The target is a type II toxin-antitoxin system HicB family antitoxin from Chitinophagaceae, possibly just one domain of it.

Target sequence: MTTEKFQLTGIFVQDPDSKGFTAFFAQLPNIIAEGDTEEDATINLIHTVQAVFEHQKDVQVKSFTPDKNIITKPFNLSFA

Starting nanobody, numbered sequentially along the chain: EVQLVESGGGLVQAGGSLRLSCVASGIVKDMKLMAWYRQPPGNERDWVATIKKGTTVYADSVKGRFTVSRDNAKNTLYLQMNSLEPEDTATYYCWDHGNQIWGQGTLVTVSS

Structure prediction before any mutation:
């Protein structure tokens, strides 16, 4: 099986008061999520990344008006 | 507007130590979750360490050699780097998740 994977490193920081976790990918530090367990924080982080990408896709496209010097193409990315 | 300014970088021989500072200025809101990153010459910016309140976590490559601490009264994040190796040569940046801002970086060069 040929795999072309985009490896991300998850960072989990436990809050000493609540004992919950704050999570982010080292490669995407601007996106954070929280959960009561590492598993919950992971699920929430993945959902947050998906939501950010959906929002950024819409904002970036709206910022560009196609003309002879600007080409837009749709891409679909999947992370297994 | 918030600014982060790193300092303390320089040239050091292998086995030596440096202490980096990251000072926040301006109207600073919640700096609960902060990190150190480094960018080796010609490479991508890599995660080094993160601190949230009293919890610190480190990349495997720096565990036991680097220590993050902070002084909330001075809005300053520190990185104590001991037992430096040539592979630690990089521009070091602080990152504040809350304010979503990077510092400008401080260069650390470790000679063999």
């Amino acid at each position: 099986m040929t795999t072309e994977k985009f490896q991300l490193t998850g960072i989990f920081v436990q809050d000493p008061d609540s004992k919950g976790f704050t999570a982010f990918f080292a490669q995407l530090p601007n996106i954070i999520a929280e959960g009561d367990t590492e598993e919950d924080a992971t699920i929430n982080l993945i959902h947050t990344v998906q939501a950010v990408f959906e929002h950024q896709k819409d904002v970036q496209v709206k910022s560009f008006t196609p003309d002879k010097n600007i080409i837009t193409k749709p891409f679909n990315l999947s992370f297994a | 507007e918030v600014q982060l300014v790193e300092s303390g970088g320089g040239l050091v021989q292998a086995g030596g130590s440096l202490r980096l500072s990251c000072v926040a200025s301006g109207i600073v809101k919640d700096m609960k979750l902060m990190a150190w990153y480094r960018q080796p010459p010609g490479n991508e910016r890599d995660w080094v360490a993160t601190i949230k309140k009293g919890t610190t976590v480190y990349a495997d490559s720096v565990k036991g050699r680097f220590t993050v601490s902070r002084d909330n009264a001075k809005n300053t994040l520190y990185l104590q780097m001991n037992s430096l190796e040539p592979e630690d040569t990089a521009t070091y940046y602080c990152w504040d998740h809350g304010n979503q801002i990077w510092g400008q970086g401080t260069l650390v060069t470790v000679s063999s």

Nothing here is measured in a lab: every structure and outcome is a computer prediction.

## Positions 33 and 95

What do L33F in CDR1 and W95L in CDR3 do to the starting nanobody?

The mutant ranks better and becomes the template, the design that further mutations build on. The start has no reliable binding pose, whereas F33 now lies against the target's T22, F24 and I32, and L95 against its P29. An aromatic ring plausibly suits that largely nonpolar patch, though this mutant cannot separate the two mutations.

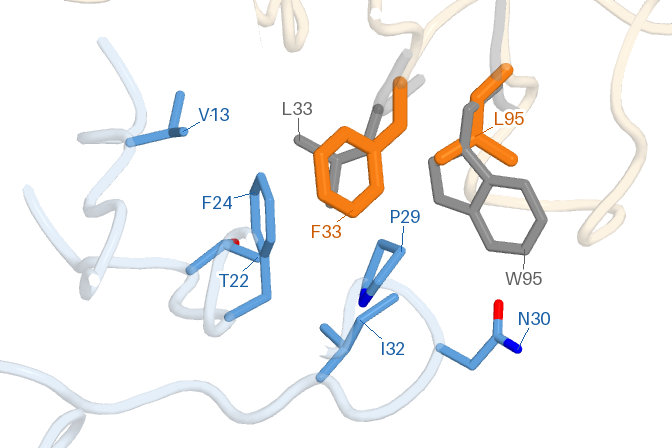
L33F and W95L near target T22, F24, P29 and I32, with old side chains gray, new ones orange and target residues blue. Dashes in these pictures mark polar contacts in a single prediction; the discussion ignores those that don't recur across predictions.

## Valine at 95

How does L95V fare?

It ranks worse, so L95 stays. Leucine touches the target's P29, but valine, probably too short, makes no lasting contact. A new salt bridge from the binder's K52 to target E34 does not compensate.

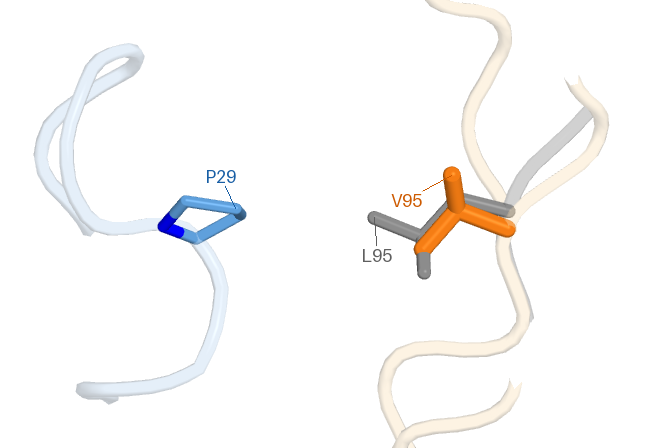
L95V beside target P29.

## All three loops

What happens with F33D, G54M and Q100H?

They are computed to be strongly unfavorable, leaving no dependable pose. F33D puts a charge where a ring covered target T22, F24 and I32, a likely cost. However, G54, which grazes target P16, and Q100, which rests on target N30, change too.

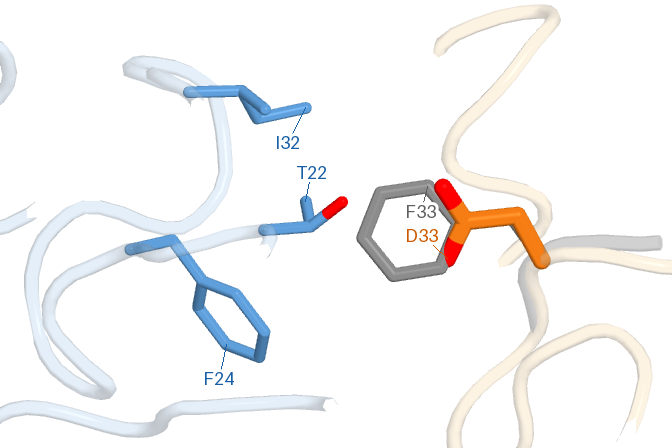
F33D overlaid on the template's pose, with target T22, F24 and I32.

## Positions 52, 55 and 97

What comes of K52L and T55N in CDR2, with H97F in CDR3?

This mutant ranks better, and all three mutations enter the template. K52 hydrogen-bonded to target T22, while L52 lies against target V13 and D15. N55 keeps threonine's hydrogen bond to the target's Q14 backbone and touches its P16 instead of V13. F97 gives up histidine's hydrogen bond to the target's P29 backbone, but still covers P29 and F24 and adds I32.

The binder's W47, K53 and V57 also gain contacts, with target F24, P16 and V13 respectively. Broader nonpolar contact may explain the shared gain.

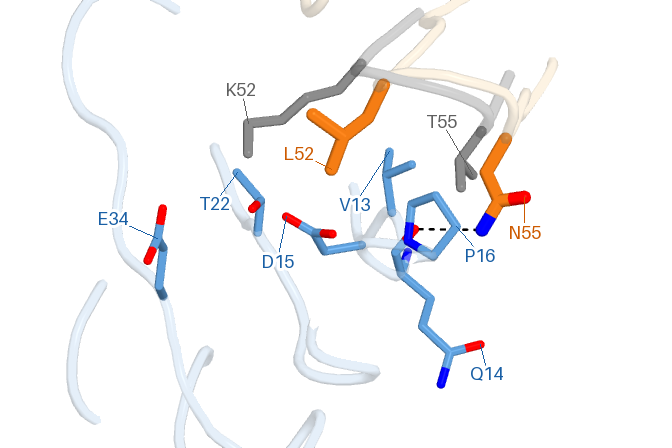
K52L and T55N among target V13, Q14, D15, P16 and T22.

## Positions 52, 53 and 100

How do L52F, K53F and Q100T compare with the template?

They rank far worse, and no clear pose emerges. Phenylalanine cannot replace K53's salt bridges to target D15 and D17, and may crowd L52's place by target V13. Threonine also has less reach than Q100, which touches target N30 and hydrogen-bonds to the P29 backbone. Any of these could matter.

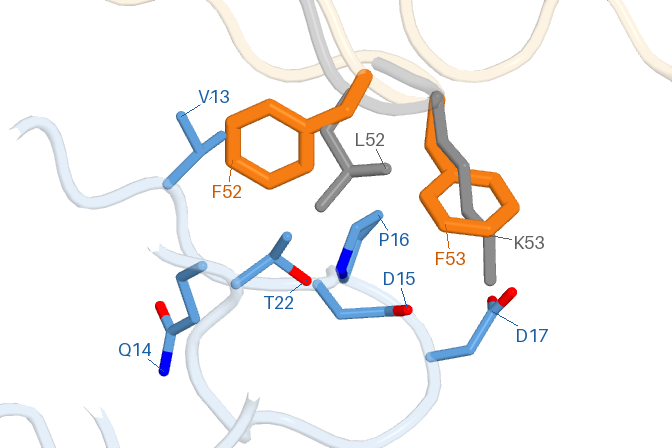
L52F and K53F overlaid on the template's pose, near target V13, D15, P16 and D17.

## Positions 50, 55 and 97

What is the effect of T50S, N55R and F97Y?

The combination is computed to be very unfavorable, with the binder's placement uncertain. Serine lacks the methyl group of T50, which meets target F24, and arginine is much longer than N55, which bonds to the target's Q14 backbone. Tyrosine adds a hydroxyl to a ring surrounded by nonpolar target residues. Their separate costs are unknown.

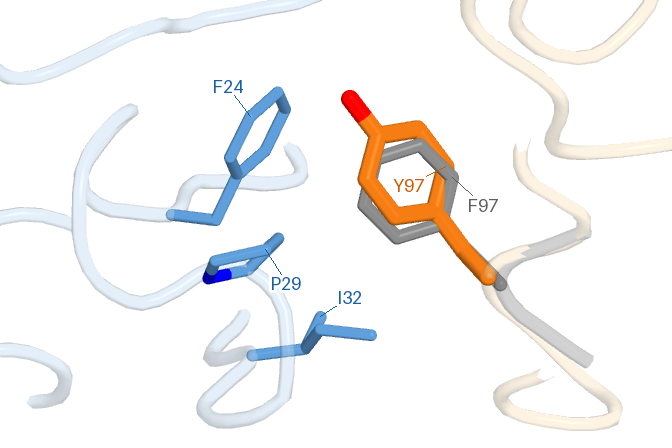
F97Y overlaid on the template's pose, with target F24, P29 and I32.

## Positions 53, 57 and 97

Where do K53Y, V57F and F97M land?

This mutant ranks much worse and has no trustworthy pose. It removes the positive charge facing target D15 and D17, adds bulk beside target V13, and replaces F97's flat ring with a flexible chain. Lost charge pairing and poorer fit are both plausible causes.

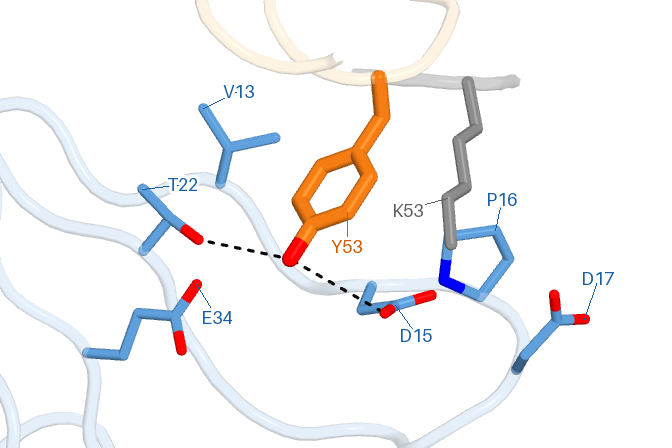
K53Y near target D15, P16 and D17.

## Positions 52 and 97

What if L52F is paired with F97P?

The pair ranks far worse, without a settled pose. Proline restricts the backbone and is unlikely to span target F24, P29 and I32 as F97 does. The effect of a ring replacing L52 against target V13 and D15 remains unresolved.

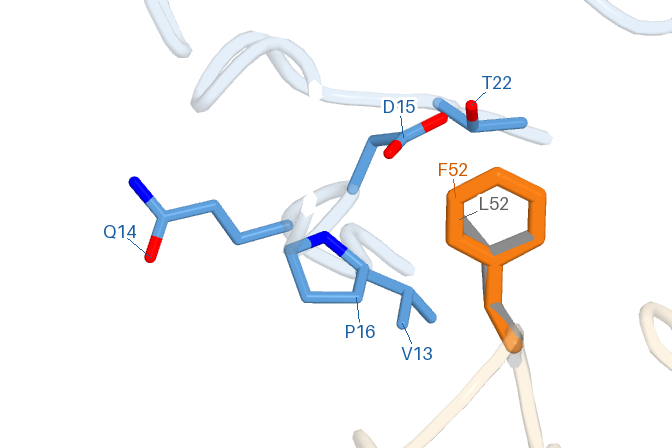
L52F overlaid on the template's pose, near target V13 and D15.

## Tryptophan at 95

What does L95W, restoring the starting residue, do?

It is computed to be favorable and joins the template. Leucine reaches only target P29, while tryptophan covers N30 as well. With valine worse than leucine, reach appears to matter here. This also suggests that L33F drove the first mutant's gain, although the surrounding sequence has since changed.

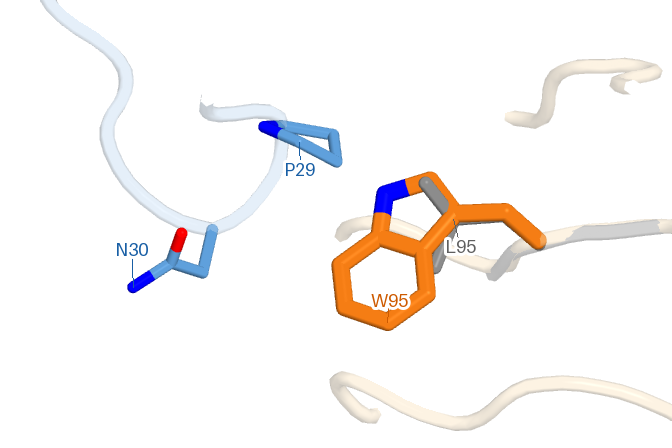
L95W with target P29 and N30, the previous binder overlaid on the new pose.

## Positions 50 and 58

How do T50Q and Y58P turn out?

They rank much worse, yielding no reliable pose. T50 sits against target V13 and F24, where a longer polar side chain may fit poorly. Y58 only brushes target I70, but proline could distort the binder's backbone there.

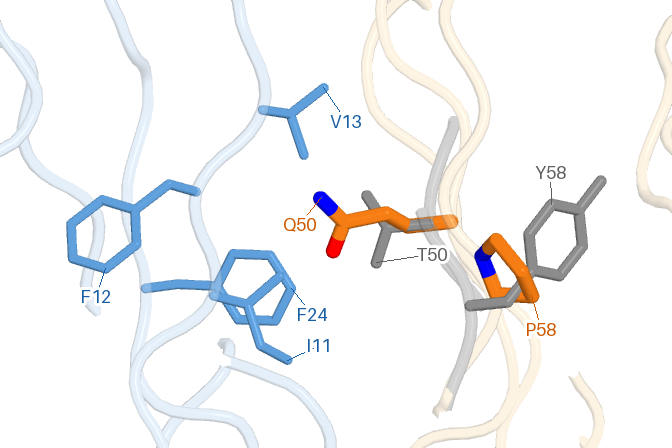
T50Q and Y58P overlaid on the template's pose, near target I11, V13 and F24.

## Smaller side chains

What follows from F33G, T50A and Y58N?

The mutant is computed to be strongly unfavorable. G33 loses the ring's contacts with target T22, F24 and I32, A50 keeps target F24 but loses V13, and N58 makes no stable contact.

The binder also shifts. Its L52 leaves target D15 and gains F24, its V57 reaches target I11, and its K53 trades target D15 and P16 for a salt bridge with E34. The larger side chains may have held it in register.

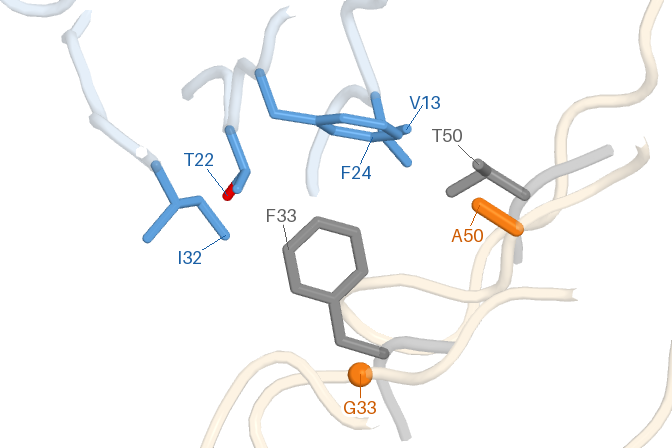
F33G and T50A with target V13, T22, F24 and I32.

## Two aromatic positions

What about F33W with F97Y?

Together they rank far worse, and the pose becomes uncertain. Both template phenylalanines touch target F24 and I32, so this shared patch may not tolerate extra bulk or polar groups. Neither mutation is tested alone.

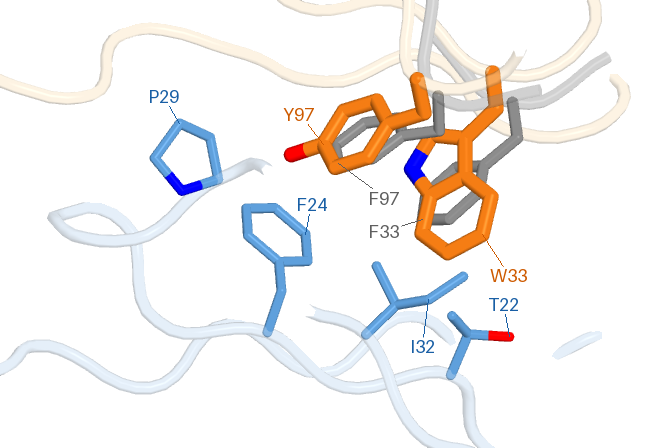
F33W and F97Y around target T22, F24, P29 and I32.

## Positions 53, 58 and 97

How does a mutant with K53Y, Y58W and F97T perform?

It ranks much worse, with no convincing pose. It gives up both the salt bridges to target D15 and D17 and the ring over target F24, P29 and I32. Those losses seem likelier causes than enlarging Y58, which hardly meets the target.

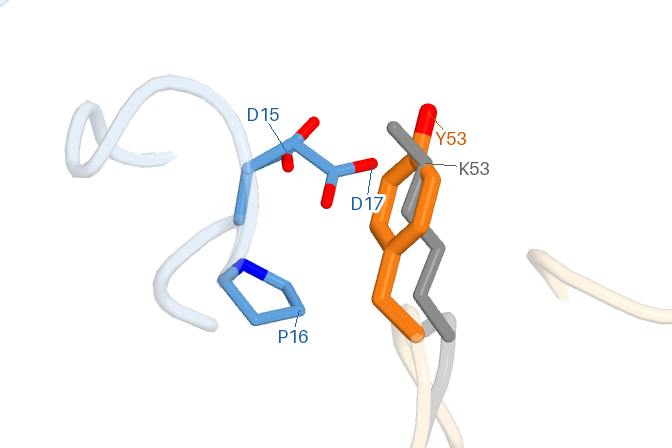
K53Y overlaid on the template's pose, with target D15, P16 and D17.

## Along CDR2

What results from L52Y, K53V and V57N?

The set is computed to be very unfavorable, and no firm pose is found. Both L52 and V57 give target V13 a nonpolar partner, and both replacements are more polar. K53V also removes the charge facing target D15 and D17, so the cause is ambiguous.

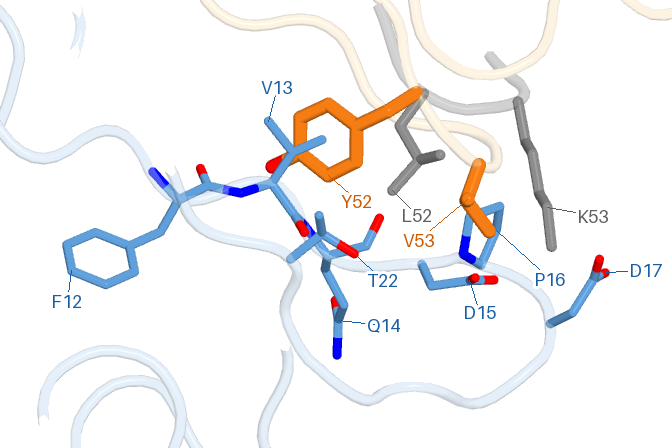
L52Y and K53V overlaid on the template's pose, near target V13, D15 and D17.

## Valine at 52

What does L52V do alone?

It ranks far worse. Valine still touches target V13 but no longer D15, and the binder's K53 stops nestling against target D15 and P16. Leucine's extra length seems to help seat its neighbor too.

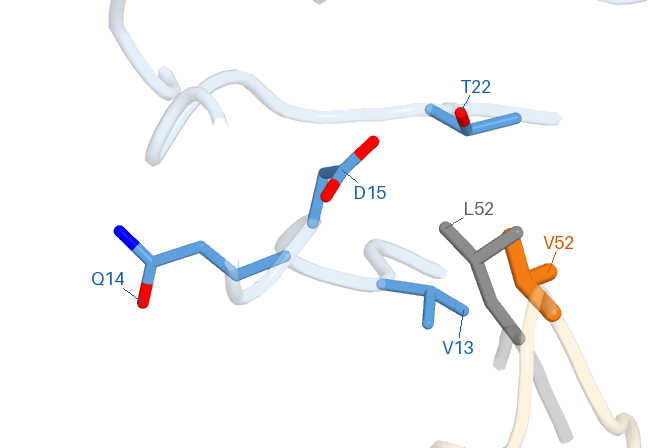
L52V beside target V13 and D15.

## Isoleucine at 28

How does V28I in CDR1 compare?

It ranks about the same, and the template keeps V28. Neither side chain makes lasting contact with the target, which probably explains the tie.

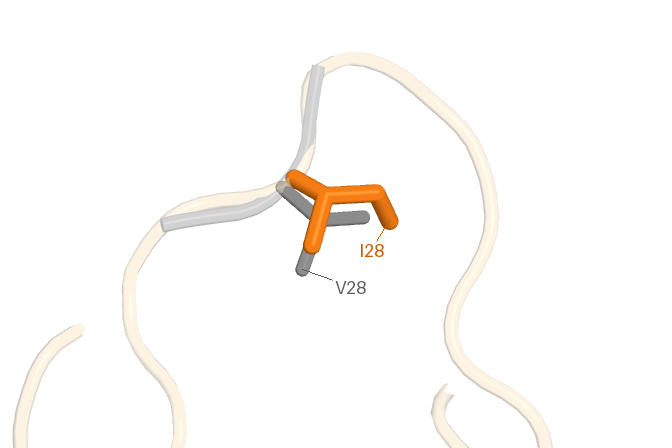
V28I, with no target residue close enough to draw.

## What the target wants

The best design carries L33F, K52L, T55N and H97F, with W95 restored. It ranks far better than the start, and its predicted interface is moderately confident.

Final sequence: EVQLVESGGGLVQAGGSLRLSCVASGIVKDMKFMAWYRQPPGNERDWVATILKGNTVYADSVKGRFTVSRDNAKNTLYLQMNSLEPEDTATYYCWDFGNQIWGQGTLVTVSS

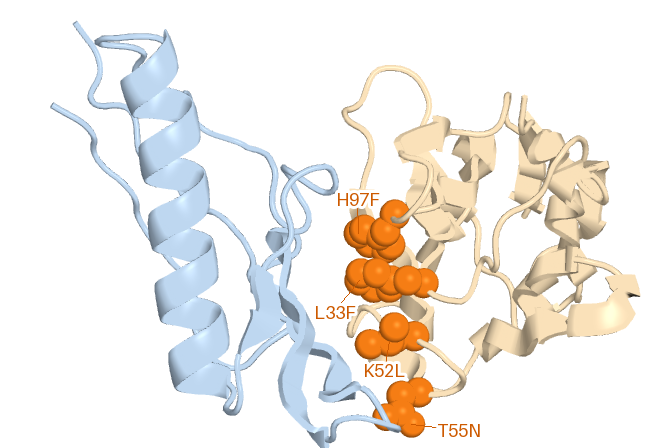
The whole final complex, with the target pale blue, the binder pale orange and side chains that differ from the start as orange spheres.

The predictions favor phenylalanine at binder positions 33 and 97, covering the target's nonpolar F24 and I32, and a large ring at 95 across target P29 and N30. In CDR2 they favor leucine at 52, with compact T50 and V57, around target V13. K53 supplies positive charge for target D15 and D17, while N55 hydrogen-bonds to the target's Q14 backbone.

The unchanged framework contributes too: W47 covers target I11, F24, A26 and I70, Y37 bonds to the target's A26 backbone, and W102 meets target P29.

The clearest thing to avoid is shortening 52 or 95 to valine. Mutants that replace F33, F97, T50 or K53 also rank far worse, but each carries several mutations, so the case for keeping any one of those residues is less certain.